The target is a glyoxalase/bleomycin resistance protein/dioxygenase from Actinomycetota.

Target sequence: MAQNTETPPAAVQTTITDITAVGIPVTDQDKALEFFTGTLGFDKRLDLRRGEDFRWVTVGAPGAAVSVALVADGTVGIDTGIRFMVPDAETEYVSMRERGIKVGELLRWPGVPPMYEFRDPDGNRYEVVEVVEVVEFVDAADVAEAAEGGA

Starting minibinder: SLLRRALERAGRAVIRALMEGRDALRLRAFNYTVLVDVKDRIAVVKKNGELLAVADVEFDEAAFRRAGEESPRRPVTVDAEIDGDTIRFTPEIR

This is the structural model for those sequences.
């Protein structure tokens, strides 16, 4: 067989299954922990120490799979690129303002989910976006099954 | 409440189902799942994946179809009112 009939390269595959944590820079892990849990309403997840110089601290929104790691290294005051999802952006926006969190303007543009930004005490920037609803058309049997499937 | 808002979104989905000739739908919004059998007028509401309620559904089909006809040109919302074991949907054309 001549080599001029090249087999296409195999598709690249991955065994990555998810994101477990996203790191953000903080100046003080204890103060950041207090902000995320006490002010923002997240749960503390891991707080692991290895000697005096290493501490792995994570938080997460209740029930969320992905954690936020509070990393005491690097330059603070960054745009983290993190978008948190909420069921009602205006409700959370008002609540965050009442809690003294530095929030931007609540944006309401046609065809775009409501959203706004906030900053943590170190000046890092996050976005909050309202969850987009999902509608599926199903069979009547699916509704009946759901009515019966309490357990 | 988030329940009321999920039900309002489910009501808009009922309009779509009627306009497209579909018999049933599943709406997921927030931590709620709402299934509606449009023909049999039954809704199943789940919260965090657990059954919360099974309710009768009431709506004026002609009003819903009129709202569906207006939707491309004018915003349409659906109000959801819970009365015991009944959810009443009412369309509003803005």
């Amino acid at each position: 067989m001549a080599q001029n009939t090249e087999t296409p390269p195999a598709a690249v595959q991955t065994t990555i299954t998810d994101i477990t944590a996203v790191g953000i820079p903080v100046t003080d892990q204890d103060k950041a922990l207090e902000f995320f849990t006490g002010t923002l309403g997240f749960d503390k997840r891991l707080d692991l120490r290895r000697g005096e110089d290493f501490r792995w601290v994570t938080v997460g929104a209740p029930g969320a799979a992905v954690s936020v790691a509070l990393v005491a290294d690097g330059t603070v005051g960054i745009d983290t690129g993190i978008r948190f999802m909420v069921p009602d952006a205006e409700t959370e926006y008002v609540s965050m303002r009442e809690r003294g969190i530095k929030v931007g303007e609540l944006l309401r543009w046609p065809g775009v989910p409501p959203m706004y930004e906030f900053r943590d005490p170190d000046g890092n920037r996050y976005e909050v976006v309202e969850v987009v609803e999902v509608v599926e058309f199903v069979d009547a049997a699916d509704v009946a099954e759901a009515a019966e499937g309490g357990a | 409440s988030l329940l009321r808002r999920a039900l309002e979104r489910a009501g808009r989905a009922v309009i779509r189902a009627l306009m497209e000739g579909r018999d049933a739908l599943r709406l997921r919004a927030f931590n709620y799942t709402v299934l509606v059998d449009v023909k049999d007028r039954i809704a199943v509401v789940k919260k965090n994946g657990e059954l919360l309620a099974v309710a009768d559904v009431e709506f004026d089909e002609a009003a819903f179809r009129r709202a569906g006809e207006e939707s491309p040109r004018r915003p349409v919302t659906v109000d959801a009112e819970i009365d015991g074991d009944t959810i009443r949907f009412t369309p509003e054309i803005r």

All structures and outcomes here are computed, and none has been measured.

## Round 1: Around Glu133

The binder's Arg12, in the first helix, forms a salt bridge with target Glu133. Its first-strand Ala29 packs against that glutamate, and loop residue Asn31 has no lasting contact. What does R12L + A29L + N31G do?

Prediction: The design ranks better and becomes the incumbent. Leu12 gives up the salt bridge, Leu29 still meets Glu133, and Gly31 makes no stable contact. A fuller side chain at 29 or a more pliable loop may help, but the swaps are not separated here.

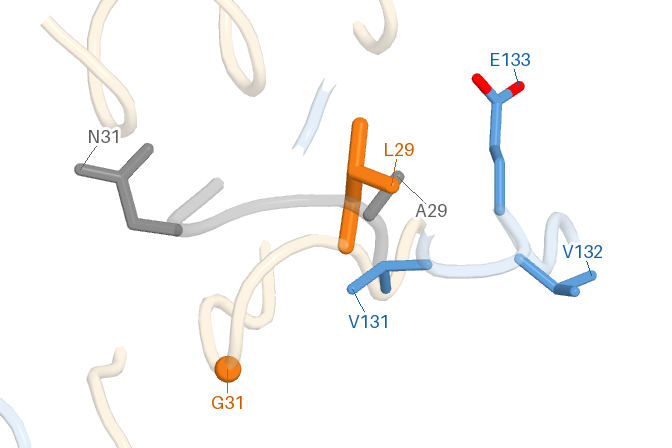
A29L + N31G near target Val131, Val132 and Glu133, with old side chains gray, new ones orange and target residues blue. In every panel, a dashed line is a polar contact in that particular model; a bond that most other predictions lack is treated as absent in the text.

## Round 2: Lysine to arginine

Lys47, on the binder's third strand, has no regular partner on the target. Does K47R matter?

Prediction: This swap ranks better and joins the incumbent. Arg47 hydrogen-bonds to the backbone of target Val112, probably because its longer side chain and extra donors reach a carbonyl that lysine misses.

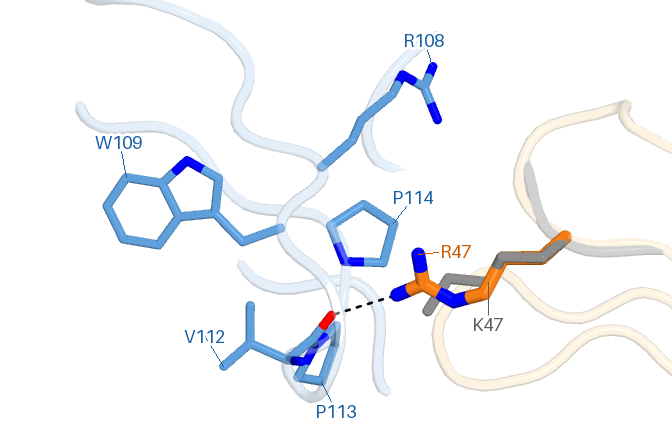
K47R near target Arg108, Trp109 and Val112, with the old binder overlaid on the new pose.

## Round 3: Positions 26, 53 and 85

The binder's first-strand Arg26 pairs its backbone with target Glu136, forms a salt bridge with it and packs against Val138. Fourth-strand Ala53 and loop residue Asp85 make no lasting contact. How does R26K + A53M + D85N fare?

Prediction: It ranks worse, so the incumbent stays. Lys26 keeps arginine's contacts, Met53 and Asn85 add none, and binder Arg28 gains packing on target Asp88 and a salt bridge with Glu130. The contacts do not explain the decline.

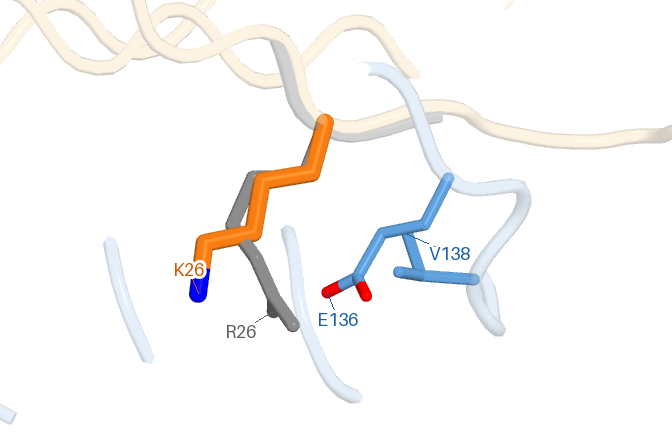
R26K beside target Glu136 and Val138.

## Round 4: Positions 26, 40 and 94

Binder loop residues Asp40 and Arg94 have no stable target contacts, while Arg26 holds Glu136 and Val138. What about R26K + D40R + R94Q?

Prediction: The trio ranks worse and is dropped. Lys26 keeps the backbone bond and packs on Glu136, but loses the salt bridge and Val138. Arg40 only grazes target Ala140, and Gln94 finds no partner. The looser hold at 26 may contribute.

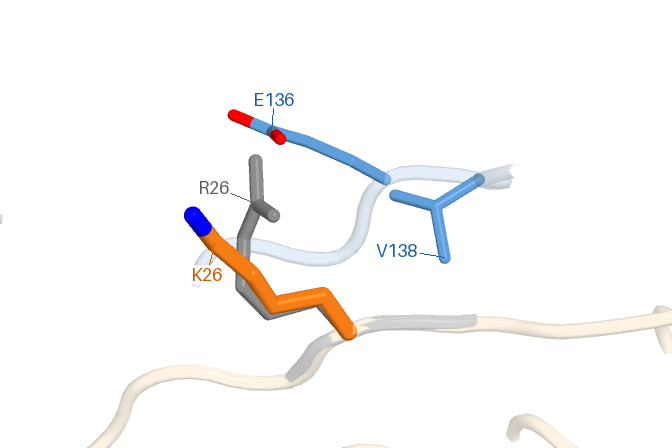
R26K with target Glu136 and Val138.

## Round 5: Position 26 alone

Can R26K, by itself, replace the binder arginine that spans target Glu136 and Val138?

Prediction: Lysine ranks worse, and Arg26 stays. The backbone bond and salt bridge to Glu136 survive, but Val138 packing goes, as does binder Phe30's contact with target Pro113. Lysine supplies the charge, yet may cover this surface less reliably than arginine's broad tip.

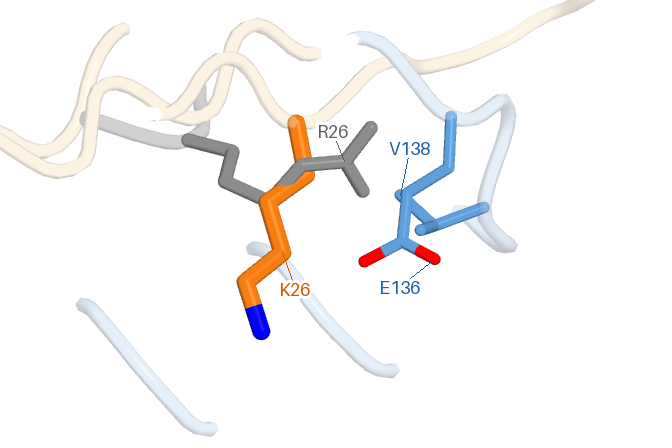
The single swap R26K near target Glu136 and Val138.

## Round 6: Positions 23, 26 and 40

Binder Asp23, in the loop before the first strand, has no regular target contact, and neither does Asp40. Arg26 again starts on Glu136 and Val138. Where does D23P + R26K + D40R land?

Prediction: It ranks worse than the incumbent. Pro23 brushes Val138, Arg40 has no partner, and Lys26 retains only its backbone bond. Binder Leu2 also leaves target Val112 and Pro113, and the Arg28 salt bridge to target Asp88 breaks, suggesting a wider shift in the fit.

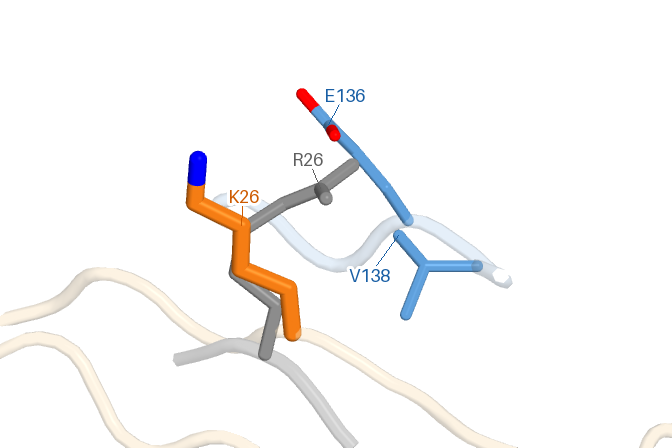
R26K next to target Glu136 and Val138.

## Round 7: Positions 9, 24 and 25

The binder's helical Arg9 packs against target Glu133 and forms a salt bridge with it. On the first strand, Ala24 backbone-bonds to and packs on Val138, and Leu25 rests against Phe137. Is there room for R9L + A24H + L25Y?

Prediction: The variant ranks far worse, with no reliable bound structure. Leucine cannot form the salt bridge, and two rings may crowd the paired strands, but no single swap can be blamed.

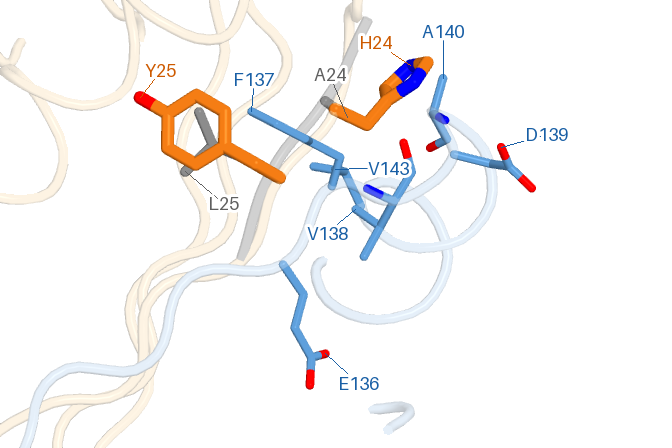
A24H + L25Y overlaid on the earlier design's pose, near target Phe137, Val138 and Val143.

## Round 8: Positions 24, 30 and 46

Binder Ala24 lies against target Val138, and loop residue Phe30 against Pro113 and Val131. Third-strand Lys46 packs on Ala146 and bonds to Gly150's backbone. What follows from A24S + F30G + K46R?

Prediction: The result ranks worse and is set aside. Ser24 keeps Val138 and adds Asp139, while Arg46 still packs on Ala146 and bonds to the Ala146 and Glu148 backbones. Gly30 merely skims Val131, and the target contacts of Leu2 and the Arg28–Asp88 bridge disappear. Removing the ring from a nonpolar patch is a plausible cause.

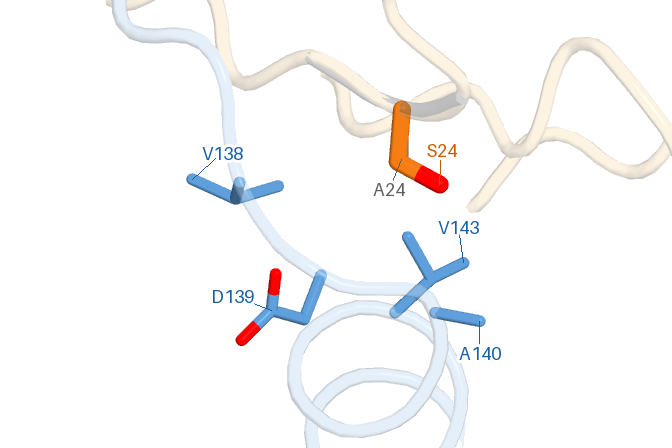
A24S near target Val138 and Asp139, with the old binder overlaid on the new pose.

## Round 9: Position 53 alone

Ala53, on the binder's fourth strand, makes no lasting target contact. Does A53M make a difference?

Prediction: It ranks far worse, so alanine stays. Met53 finds no partner, yet Leu2 loses its target packing and the Arg28–Asp88 bridge breaks. The added bulk may disturb the binder's own fold, though round 3 included this swap with a smaller decline, so its cost seems to depend on context.

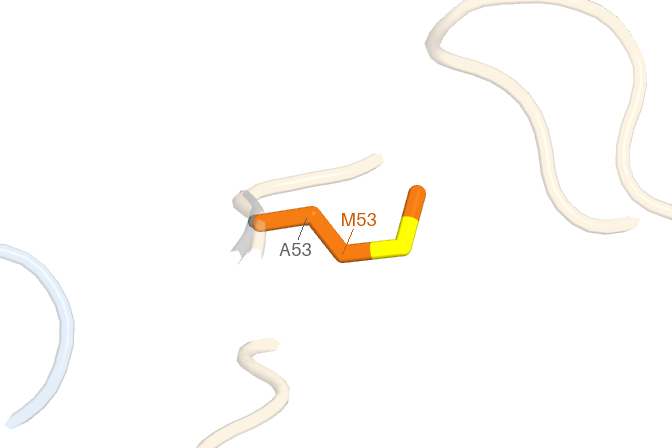
A53M, with the old binder overlaid on the new pose and no target residue close enough to draw.

## Round 10: Position 23 alone

How does the binder take D23P, which stiffens the loop at a residue with no stable target contact?

Prediction: Proline ranks worse and is not kept. It grazes target Val138 and Asp139, while Leu29 loses target Val131, Phe30 loses Pro113 and the Arg28–Asp88 bridge opens. Constraining the start of the strand may displace its other end.

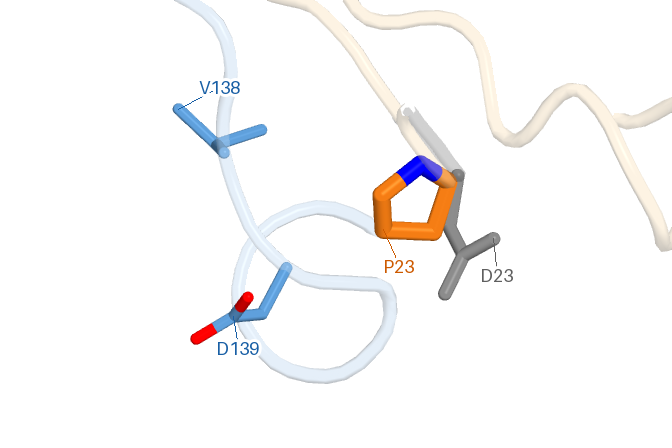
D23P near target Val138 and Asp139, with the old binder overlaid on the new pose.

## Round 11: Position 24 alone

Binder Ala24 both backbone-bonds to target Val138 and packs against it. What happens with A24P?

Prediction: The design ranks far worse, leaving the incumbent in place. Pro24 keeps a backbone bond to Val138 and extends its packing to Asp139, Ala140 and Val143. Elsewhere Arg26 gains packing on Glu136 and Phe30 on target Met85, but Leu2 loses its patch and binder Glu20 leaves Phe137. Proline's rigid ring and missing amide hydrogen probably suit this strand poorly, despite the extra local contact.

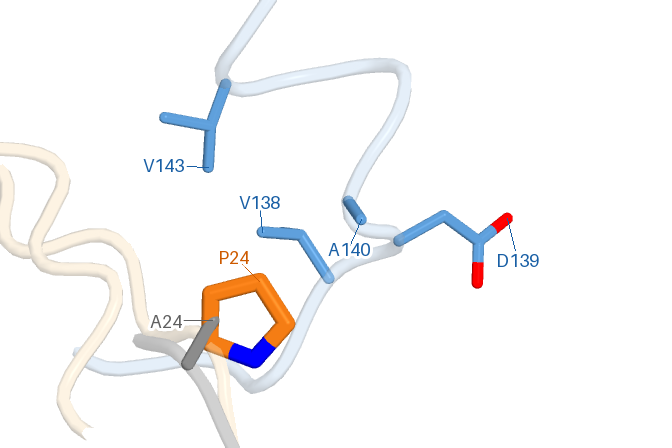
A24P among target Val138, Asp139, Ala140 and Val143, with the old binder overlaid on the new pose.

## Round 12: Positions 2, 9 and 44

In the binder's first helix, Leu2 covers target Val112 and Pro113, and Arg9 pairs with Glu133. Third-strand Val44 meets Ala146 and Ala147 on a target helix. How will L2G + R9G + V44F compare?

Prediction: This set ranks far worse and is discarded. Gly2 loses its contacts and Gly9 hardly reaches Glu133. Phe44 packs on Val143 and Ala147, while binder Leu35 moves from Val143 to Ala147, Asp37 loses Val143 and Arg26 loses Val138. The glycines may weaken the binder's helix while the ring displaces the target's.

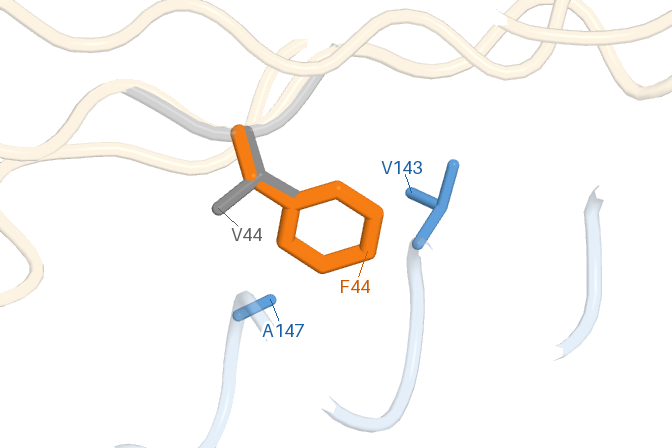
V44F against target Val143 and Ala147, with the old binder overlaid on the new pose.

## Round 13: Position 40 alone

The binder's loop residue Asp40 has no regular target partner. Does reversing its charge with D40R register?

Prediction: The ranking is about level, and the incumbent stands. Arg40 makes no lasting contact either, so this position appears tolerant of either charge.

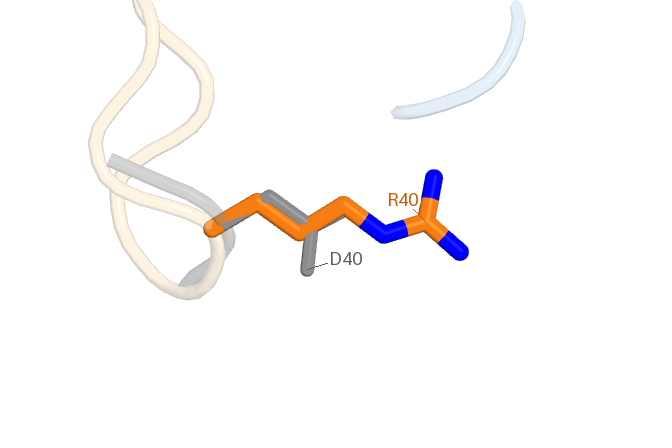
D40R, with no target residue close enough to draw.

## Round 14: Position 31 revisited

In the incumbent, the backbone of binder Gly31 hydrogen-bonds to target Glu130. What does restoring asparagine with G31N do?

Prediction: The reversal ranks worse, so glycine remains. Asn31 has no stable contact. Phe30 picks up target Met85, but Leu2's packing and the Arg28–Asp88 bridge are lost. Glycine likely lets the loop turn toward Glu130, which supports a role for N31G in round 1.

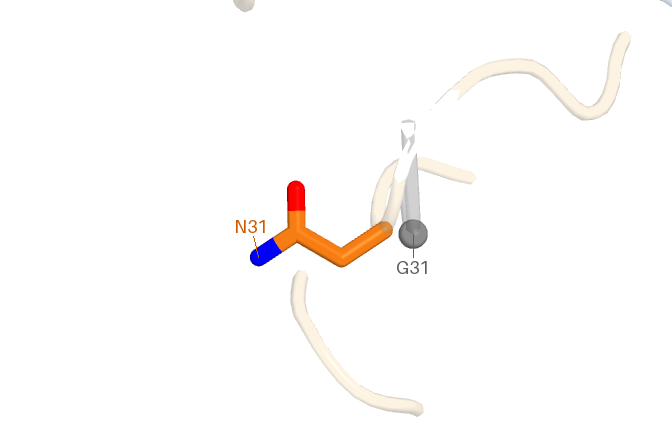
G31N, with the old binder overlaid on the new pose and no target residue near enough to draw.

## Round 15: Positions 26, 30 and 48

Binder Arg26 engages target Glu136 and Val138, Phe30 covers Pro113 and Val131, and loop residue Asn48 hydrogen-bonds to and packs on Arg108. How about R26M + F30V + N48D?

Prediction: Together they rank far worse and are dropped. Met26 keeps the backbone bond and packs on Glu136, without the salt bridge or Val138. Val30 reaches only Val131, and Asp48 loses Arg108 despite their opposite charges. Leu2's packing and the Arg28–Asp88 bridge also go, so several losses probably add up.

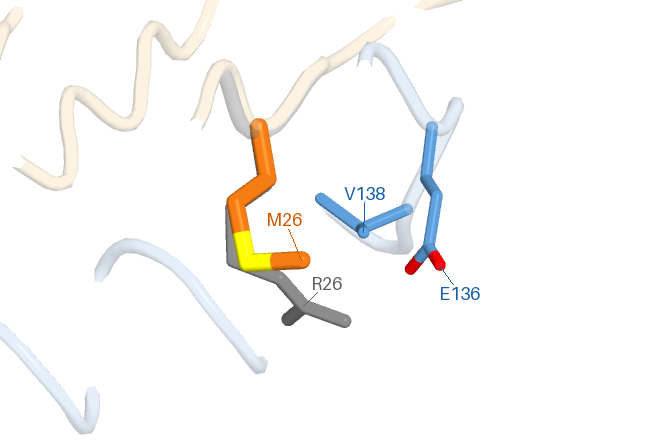
R26M beside target Glu136 and Val138, with the old binder overlaid on the new pose.

## Round 16: Positions 9, 25 and 37

Binder Arg9 pairs with target Glu133, Leu25 packs on Phe137, and second-strand Asp37 touches Val143. What comes of R9K + L25P + D37P?

Prediction: No dependable complex emerges, and the variant ranks far worse. Lysine preserves the charge, so the likelier culprits are the prolines, each of which removes a backbone donor from a strand.

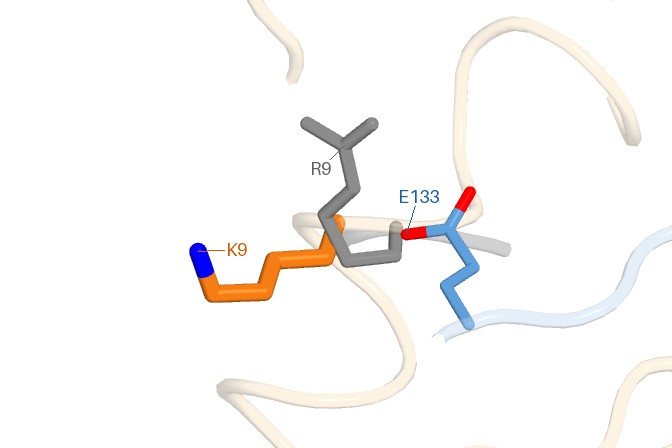
R9K overlaid on the earlier design's pose, near target Glu133.

## Round 17: Position 22

Arg22, in the loop after the binder's first helix, packs against target Phe137. Can R22Q do the same job?

Prediction: Glutamine ranks worse and is not adopted. It still touches Phe137, but Leu2's packing and the Arg28–Asp88 bridge vanish. A positive charge may suit the aromatic ring and its acidic surroundings better, though the distant losses have no clear explanation.

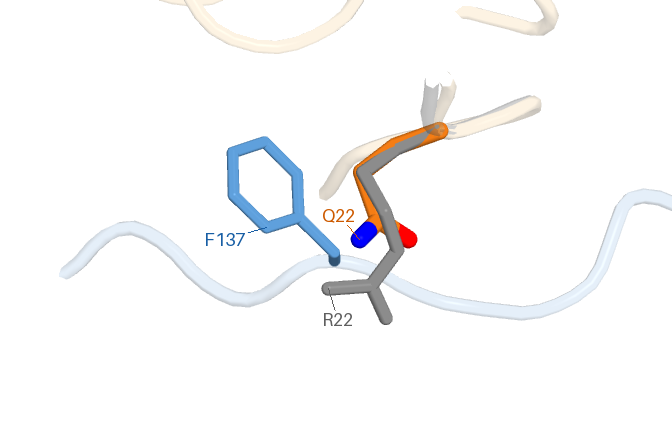
R22Q against target Phe137, with the old binder overlaid on the new pose.

## Round 18: Positions 26, 40 and 92

Binder Arg26 holds target Glu136 and Val138, while Asp40 and sixth-strand Glu92 have no lasting contacts. Where does R26K + D40R + E92R rank?

Prediction: It ranks better, and all three swaps enter the incumbent. Lys26 keeps the backbone bond and salt bridge and packs on both Glu136 and Val138. Neither new arginine makes a stable contact. Since R26K alone ranked worse and D40R alone was level, E92R may be decisive, perhaps by adding positive charge opposite an acidic target segment. It was never tried alone, however, and the contacts do not account for the gain.

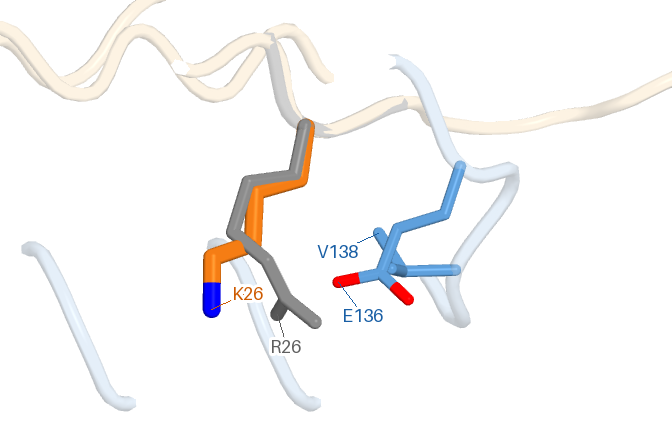
R26K alongside target Glu136 and Val138.

## What the predictions favor

The best design overall comes from round 18 and carries R12L + R26K + A29L + N31G + D40R + K47R + E92R. It ranks far better than the start, with a confidently predicted interface.

Final sequence: SLLRRALERAGLAVIRALMEGRDALKLRLFGYTVLVDVKRRIAVVKRNGELLAVADVEFDEAAFRRAGEESPRRPVTVDAEIDGDTIRFTPRIR

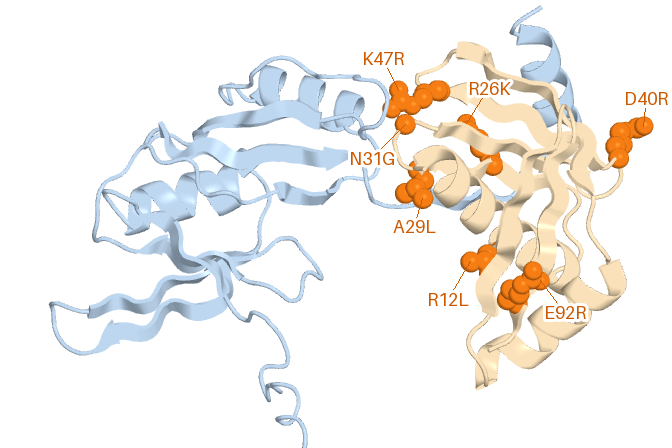
The whole final complex, with the target pale blue, the binder pale orange and side chains that differ from the start as orange spheres.

The predictions favor a binder strand whose backbone, at positions 24, 26 and 28, pairs with target Val138, Glu136 and Val134. Positive side chains answer the target's acids: Arg9 meets Glu133, Arg28 meets Asp88, and position 26 meets Glu136, where arginine beats lysine as a lone choice. Target Phe137 is enclosed by binder Arg16, Ala17, Glu20, Arg22 and Leu25.

Nonpolar side chains suit the flanks. Binder Leu2, Leu29 and Phe30 cover the patch formed by Val112, Pro113 and Val131, while Leu35, Val44 and Val54 meet the target helix at Val143, Ala146 and Ala147. Flexible Gly31 and the hydrogen-bonding Arg47 and Asn48 secure target Glu130, Val112 and Arg108, respectively.

The models disfavor proline in or just before the pairing strand, methionine at 53 and glutamine at 22. Combinations that shrink Phe30, strip the charge from Arg9 or add rings at 24, 25 or 44 also rank worse, although those swaps were not isolated.